Designing a minibinder for an Activator of Hsp90 ATPase homolog 1-like protein

The target is an Activator of Hsp90 ATPase homolog 1-like protein from Bacteroidota.

Target sequence: MTKKNLSLSISVNASANEAIKKISQVSKWWAKKVKGKSVKLNDKFTVVFGETFVDFQITEFVPNKKVVWLVTDCNLHWINNKKEWNNTEVVFEISSVKGKTKIDFTHIGLTPAAECYEDCKIGWTEHITDSLVKFIEKGKGKPQ

Starting binder sequence: PDKNGFYTFMDIYEEVKGYDVYAFIEAKAKVKKVFPDGKFTKKQFLELIKFFKREAIKWEKENQ

Folding the sequences together gives this model.
Amino acid sequence: MTKKNLSLSISVNASANEAIKKISQVSKWWAKKVKGKSVKLNDKFTVVFGETFVDFQITEFVPNKKVVWLVTDCNLHWINNKKEWNNTEVVFEISSVKGKTKIDFTHIGLTPAAECYEDCKIGWTEHITDSLVKFIEKGKGKPQ
Amino acid sequence: PDKNGFYTFMDIYEEVKGYDVYAFIEAKAKVKKVFPDGKFTKKQFLELIKFFKREAIKWEKENQ
């Protein structure tokens, strides 16, 4: 079937511990405007891009292995279905492959059926495969 | 361009890569209201590159 959740995979030259620590520093690679805390289980944070916002809660945290961000509310300003991310989940899974750290990103509920899919795929691809990699490996991301 | 010679939003994205991606997404939403198929002649494509760059500069000033 073609209703596959958006997924991206990156390989980084860093430890699993450093990778998951860097993922938590959301303002360094994803959004310049972040409110709240994004470090540990049950933390709540908001990312803001102009009039768009997304509220998250960390609902799963397995040290060096996994973190899950549940979308608890949002306003996707540019589309009609402004709450489209509500109850979707952003998942990072960390593993070791051939001496490097692999990060598997999945946005559960973000499928080609979504109104925002094309736009959100562009944004996630840029931030995960370029910004986050640069932040993890070189300490300087491209938050926007 | 696509197999029929039309330019697309992804062609524009590649030309304005380096500007804020959220500025691109917001500008794309405006253009899609006028061009819902997202297919452009070469002339339209070149004018849209200018438009997307102007929108990106405006976005950066408003969201610093």
């Amino acid at each position: 079937m073609t209703k596959k959740n958006l997924s991206l995979s990156i390989s980084v030259n860093a430890s699993a511990n450093e990778a998951i620590k860097k993922i938590s520093q959301v303002s360094k690679w994803w959004a310049k405007k972040v409110k709240g805390k994004s470090v540990k289980l049950n933390d709540k944070f908001t990312v803001v891009f102009g009039e768009t916002f997304v509220d998250f809660q960390i609902t799963e945290f397995v040290p060096n292995k996994k973190v899950v961000w549940l979308v608890t509310d949002c306003n996707l300003h540019w589309i009609n279905n402004k709450k489209e991310w509500n109850n979707t989940e952003v998942v990072f899974e960390i593993s070791s492959v051939k001496g490097k750290t692999k990060i598997d990103f999945t946005h559960i509920g973000l499928t080609p059926a979504a109104e925002c899919y094309e736009d959100c795929k562009i944004g996630w691809t840029e931030h995960i495969t370029d910004s986050l990699v640069k932040f993890i490996e070189k300490g300087k991301g491209k938050p926007q | 361009p696509d197999k029929n010679g039309f330019y697309t939003f992804m062609d524009i994205y590649e030309e304005v890569k380096g500007y804020d991606v959220y500025a691109f997404i917001e500008a794309k939403a405006k253009v899609k209201k006028v061009f819902p198929d997202g297919k452009f002649t070469k002339k339209q494509f070149l004018e849209l590159i200018k438009f997307f760059k102007r929108e990106a500069i405006k976005w950066e000033k408003e969201n610093q």

All the structures and outcomes here are computed predictions, and none comes from an experiment.

Mutant 1. The starting binder is the first baseline, and its loop residue D20 rests against target Q144. What does D20H do? Result: The predicted effect is strongly negative. H20 gains a hydrogen bond to the backbone of Q144, but binder V21 loses target E126, and binder Y22 loses its packing on target H127 and Q144. Fitting in the ring may displace the start of helix 2.

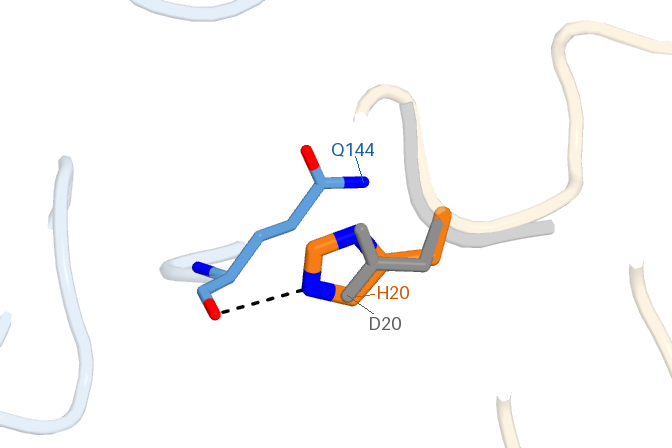
D20H beside target Q144, with the old side chain in gray, the new one in orange and the target in blue, as in all the close-ups. Each close-up shows one of several predicted models, with close polar atoms joined by dashes; some don't hold up in repeat predictions, and the text doesn't count them.

Mutant 2. D20E lengthens the same side chain next to target Q144 and keeps its charge. How does it fare? Result: The prediction is essentially unchanged, so D20 stays. E20 still touches Q144 and forms a salt bridge with target K32, but a pairing between flexible side chains may be worth little in competition with water.

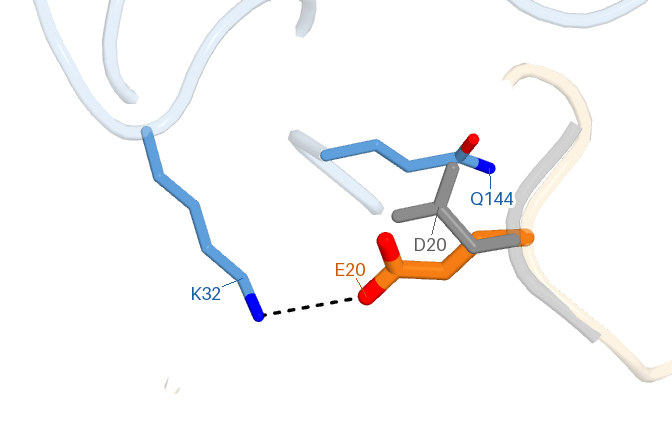
D20E with target K32 and Q144.

Mutant 3. Binder I25, in helix 2, packs against target W78 and D119. What follows from I25A? Result: The predicted effect is positive, and this mutant becomes the baseline. A25 keeps both partners. Binder E26 now engages target H77 and W78, and binder Y13 packs on target E126, although binder V21 loses its packing on target Q144. Removing a side chain that branches next to the backbone may let the helix settle more comfortably.

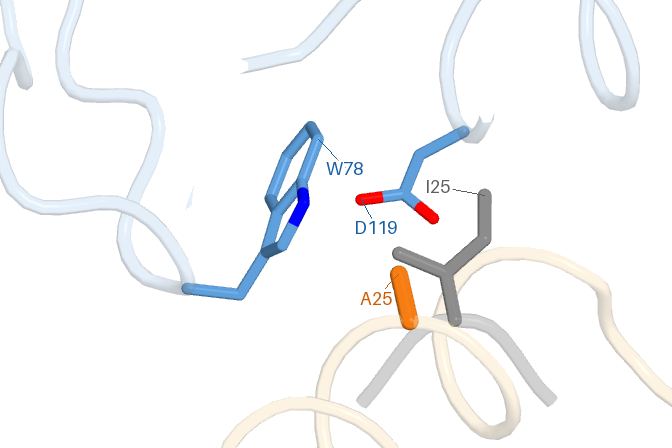
I25A with target W78 and D119.

Mutant 4. Binder Y13, in helix 1, packs on target I122 and E126 and hydrogen-bonds to the latter. Binder Y19, in a loop, grazes target Q144, while binder E26 hydrogen-bonds to target H77 and lies against it and W78. What about Y13F/Y19W/E26A? Result: A strongly negative effect is predicted, with no reliable bound arrangement, and the baseline stands. Removing the hydrogen-bonding groups at 13 and 26 is a plausible cause, but the mutations cannot be judged separately.

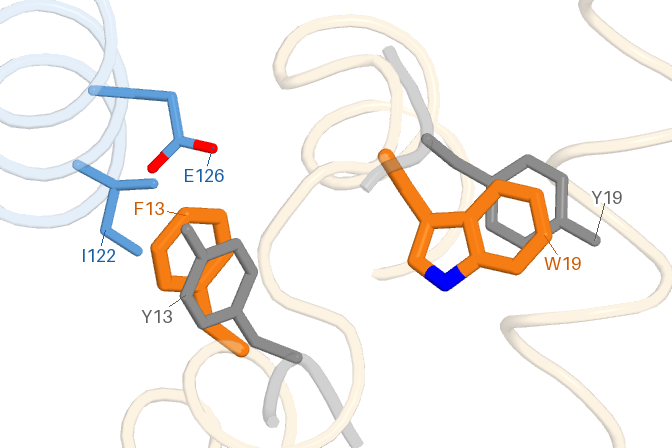
The Y13F and Y19W mutations, with target I122 and E126.

Mutant 5. Binder A27 lies in helix 2 and has no lasting contact with the target. Does A27S matter? Result: The predicted effect is neutral, and A27 is retained. Serine also stays clear of the target, so its hydroxyl presumably has nothing to offer the interface.

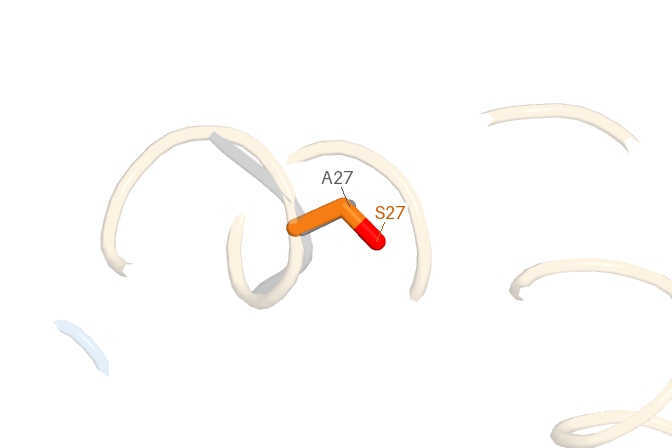
A27S, with no target residue near enough to show.

Mutant 6. E26D shortens the binder's helix 2 glutamate, which hydrogen-bonds to target H77 and packs on H77 and W78. What is the effect? Result: It is predicted to be strongly negative, so E26 stays. D26 only brushes those residues and loses the hydrogen bond. Binder Y13 also gives up packing on target E126, as does binder W59 on target F49. The charge is the same, which suggests that reach matters.

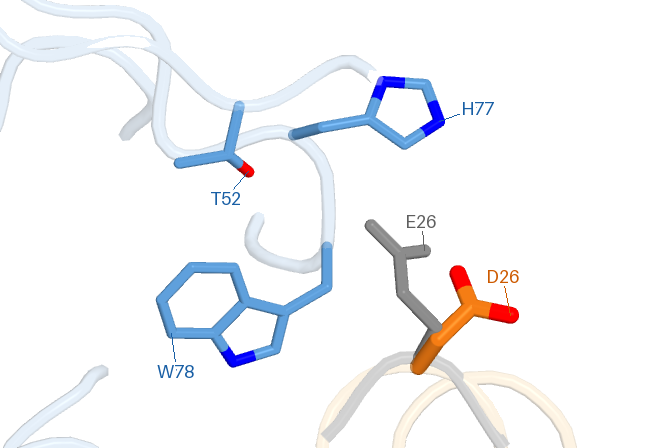
E26D with target T52, H77 and W78.

Mutant 7. Binder A25 touches target W78 and D119, binder A27 has no regular partner, and binder W59, in helix 3, covers target F49 and G50. How does A25L/A27F/W59Y compare? Result: The predicted effect is negative, and none of these mutations is kept. L25 touches the same residues, F27 finds no partner, and Y59 trades the packing for a hydrogen bond to the backbone of target F49. Binder Y19 and V21 gain contacts with target Q144, and binder N63 with target G50, while binder Y13 loses its packing on target E126. The lost packing may outweigh the gains, but no single mutation can be blamed.

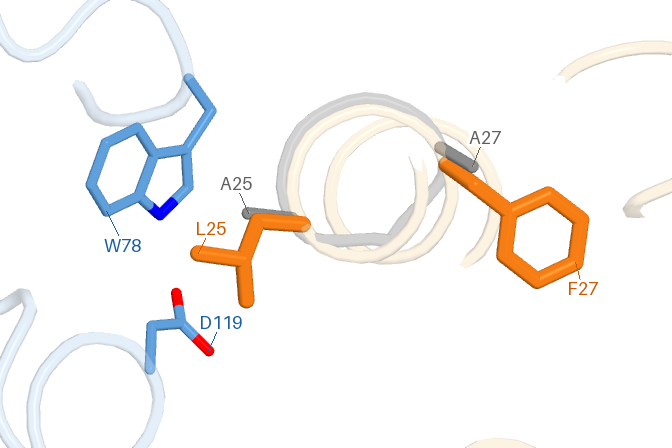
The A25L and A27F mutations, with target W78 and D119.

Mutant 8. Binder K28, in helix 2, forms a salt bridge with target D119. Binder W59 packs on target F49 and G50, and the binder's terminal Q64 skims target K32. What happens with K28E/W59H/Q64M? Result: The model cannot place this mutant with confidence, and the predicted effect is strongly negative. The baseline is unchanged. Reversing the charge at 28 would set an acid near target E118 and D119, a likely source of repulsion, though the other mutations may contribute.

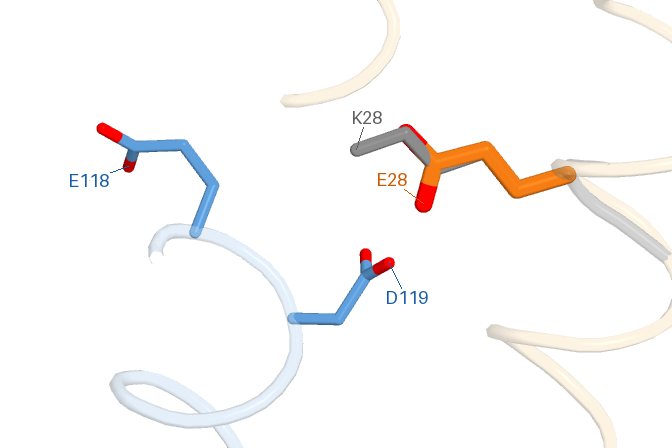
K28E with target E118 and D119, the mutant overlaid on the baseline's pose.

Mutant 9. Binder F6 sits in a loop and makes no consistent target contact. What comes of F6Y? Result: No appreciable change is predicted, and F6 remains. Y6 is likewise out of contact, which probably explains why the added hydroxyl matters so little.

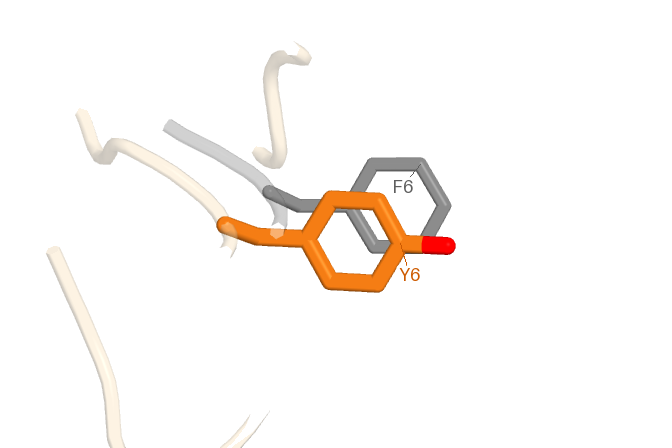
F6Y, with no target residue close enough to draw.

Mutant 10. Binder A29, in helix 2, rests on target W78. What does the larger side chain of A29F bring? Result: The predicted effect is neutral, so A29 stays. F29 spreads over target W78, I79 and N80, while binder V21 loses target E126. The gain at one end of the helix may be offset at the other.

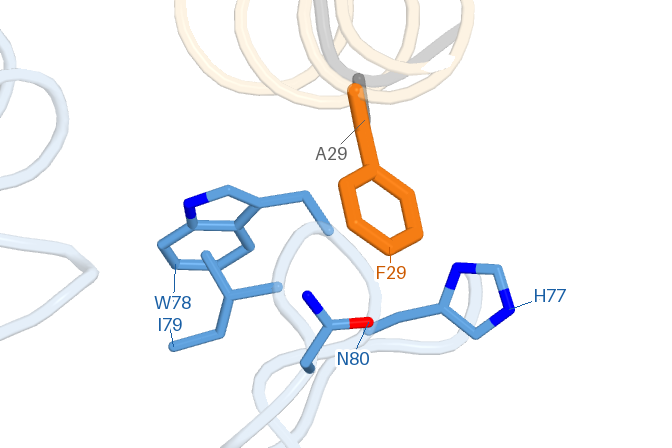
A29F with target H77, W78, I79 and N80.

Mutant 11. Binder Y13 packs on target I122 and E126, binder E26 on target H77 and W78, and each also makes a hydrogen bond. Binder Q64 is in faint contact with target K32. How does Y13D/E26S/Q64Y fare? Result: Strongly negative is the prediction, with no dependable docking position, and the mutant is dropped. D13 would replace a ring with an acid near target E126, and S26 is probably too short to reach target H77. Either could hurt, but neither is isolated here.

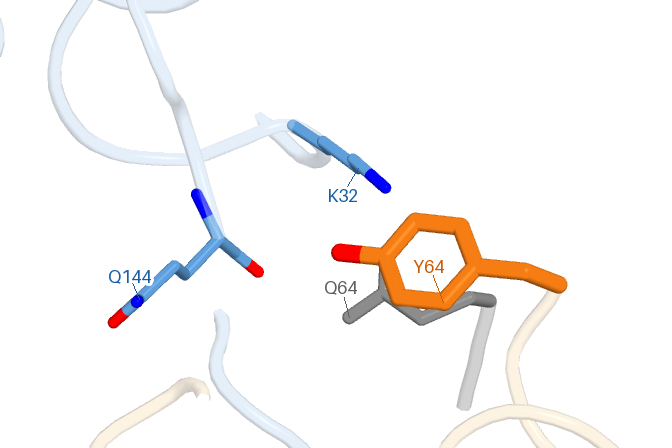
Q64Y with target K32 and Q144, the mutant superimposed on the baseline's pose.

Mutant 12. D20N removes the charge from the binder loop residue beside target Q144 while preserving its size. What is the outcome? Result: A positive effect is predicted, and N20 enters the baseline. It still packs on Q144, and the gains lie elsewhere: binder Y22 hydrogen-bonds to target H127, and binder N63 meets target G50. A compact, neutral amide may position the start of helix 2 better than either acid or the bulkier histidine.

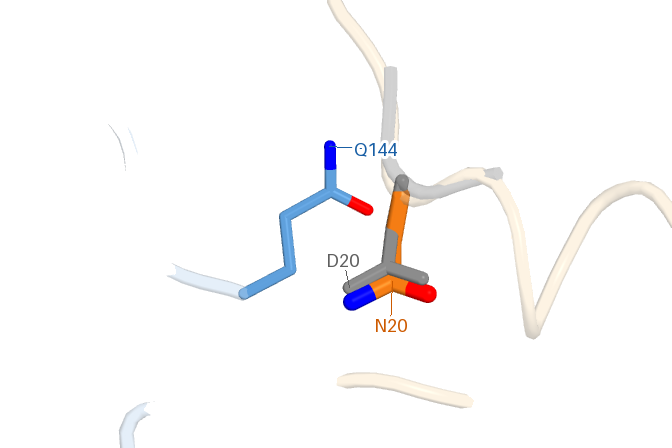
D20N beside target Q144.

Mutant 13. E26V puts a nonpolar side chain where the binder's glutamate hydrogen-bonds to target H77 and packs on H77 and W78. How does it compare? Result: The predicted effect is negative, and E26 is kept. V26 makes only glancing contact with W78, and binder Y22 loses its hydrogen bond to target H127. Together with E26D, this suggests that the position needs both length and a polar tip.

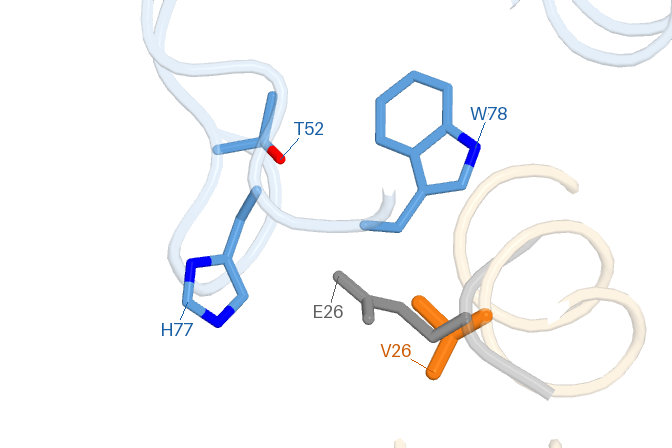
E26V with target T52, H77 and W78.

Mutant 14. Binder A25 touches target W78 and D119. In helix 3, binder I49 has no persistent target contact, and binder W59 packs on target F49 and G50. What does A25F/I49V/W59F do? Result: The predicted effect is positive, and all three mutations join the baseline. F25 packs on W78 and D119, V49 stays off the interface, and F59 keeps only G50. Binder V21 regains its packing on target Q144. A flat ring, unbranched next to the backbone, may suit the surface by W78 in a way isoleucine does not, though the credit belongs to the combination.

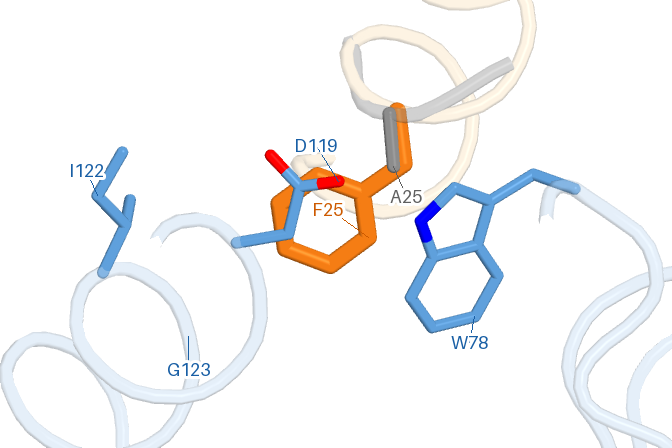
A25F with target W78, D119, I122 and G123.

Mutant 15. Binder Y22, in helix 2, hydrogen-bonds to target W30 and H127 and packs on target F49 and H127. What is the effect of Y22T? Result: The prediction hardly moves, and Y22 stays. T22 keeps only F49, and binder Y13 and V21 lose packing on target E126. However, V21 gains target G123 and binder F25 gains target I122, so repacking may compensate for the lost hydrogen bonds.

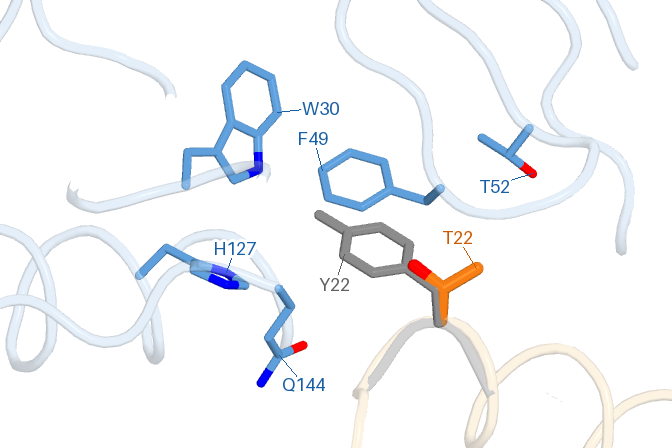
Y22T with target W30, F49, T52, H127 and Q144.

Mutant 16. Y22D replaces the same binder tyrosine, between target W30, F49 and H127, with an acid. How does that fare? Result: Here the predicted effect is strongly negative, leaving the baseline as it is. D22 touches only F49, and binder V21 loses target E126. Since threonine is tolerated without the hydrogen bonds, the likelier cost is burying a charge among aromatic rings.

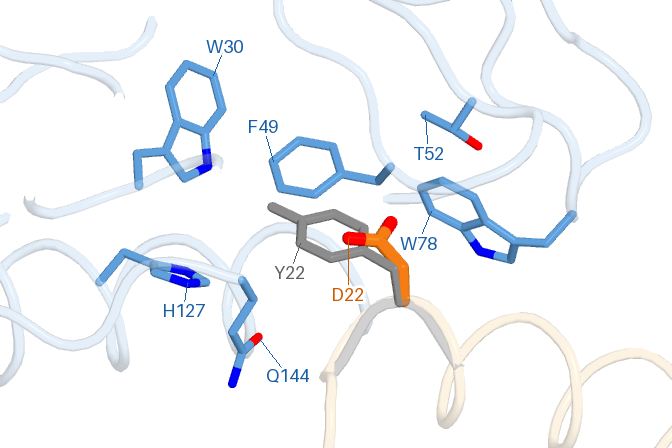
Y22D with target W30, F49, T52, W78, H127 and Q144.

Mutant 17. Binder V21, at the start of helix 2, packs on target E126 and Q144, and its backbone hydrogen-bonds to Q144. What follows from V21P? Result: The predicted effect is large and negative, so V21 is retained. P21 keeps only the packing on Q144. Binder Y22 loses its contacts with target W30 and H127 and touches target W78 instead. Proline has no backbone NH to donate, which probably removes an anchor that also positions Y22.

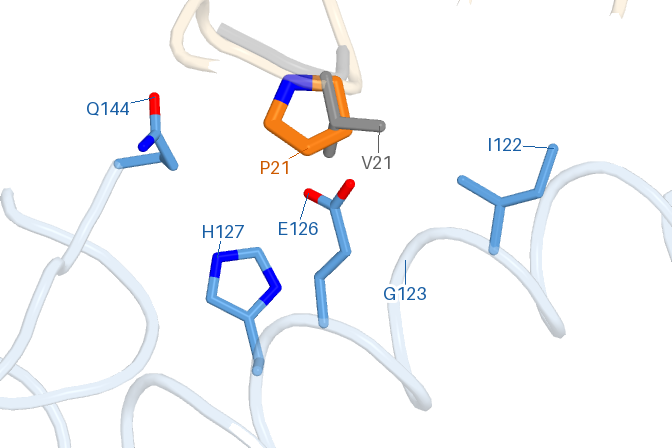
V21P with target I122, G123, E126, H127 and Q144.

Mutant 18. Binder F25 lies against target W78 and D119. What does F25T do? Result: A strongly negative effect is predicted, and F25 stays. T25 touches the same residues, binder V21 shifts its packing from target Q144 to G123, and binder Y22 picks up Q144. These contacts alone do not explain the drop. Small size is an unlikely sole cause, given I25A, but threonine is polar and shares isoleucine's branching, which may fit this helical position poorly.

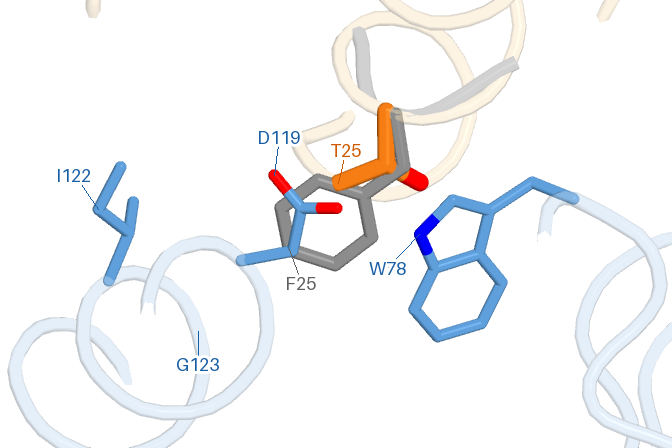
F25T with target W78, D119, I122 and G123.

The best design overall is mutant 14, which carries D20N/I25F/I49V/W59F relative to the start. The net predicted effect is strongly positive, and its interface is modelled with confidence.

Final binder sequence: PDKNGFYTFMDIYEEVKGYNVYAFFEAKAKVKKVFPDGKFTKKQFLELVKFFKREAIKFEKENQ

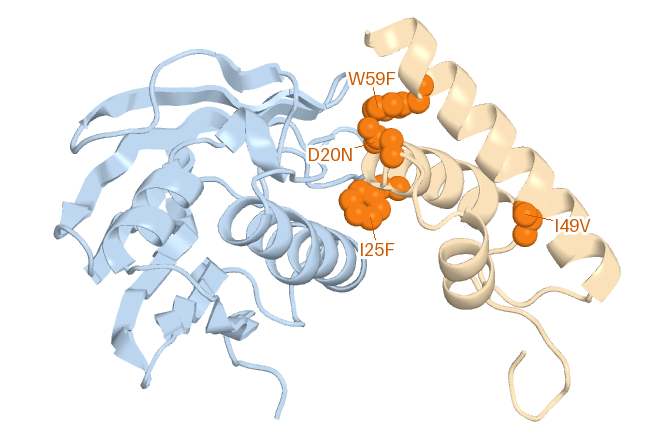
The final complex, with the target in pale blue, the binder in pale orange and the side chains that differ from the start as orange spheres.

The predictions favor an interface centered on binder helix 2. It begins with a compact, neutral N20 and with V21, whose backbone bonds to target Q144. Position 22 takes tyrosine or threonine against target F49. At 25, beside target W78 and D119, phenylalanine and alanine appear in the favored designs, and alanine is enough at 29. Position 26 prefers a long, polar glutamate that reaches target H77.

The modelled interface also includes K28 paired with target D119, M10 and Y13 on target I122, a hydrogen bond from Y13 to target E126, and F59 and N63 on target G50. None of these is mutated alone, so their individual importance is less certain.

The predictions argue against histidine at binder position 20, proline at 21, aspartate at 22, isoleucine or threonine at 25, and shorter side chains at 26. Acids at 13 and 28 are suspect too, though seen only in combinations. An added contact appears to help only when the neighboring ones remain well placed.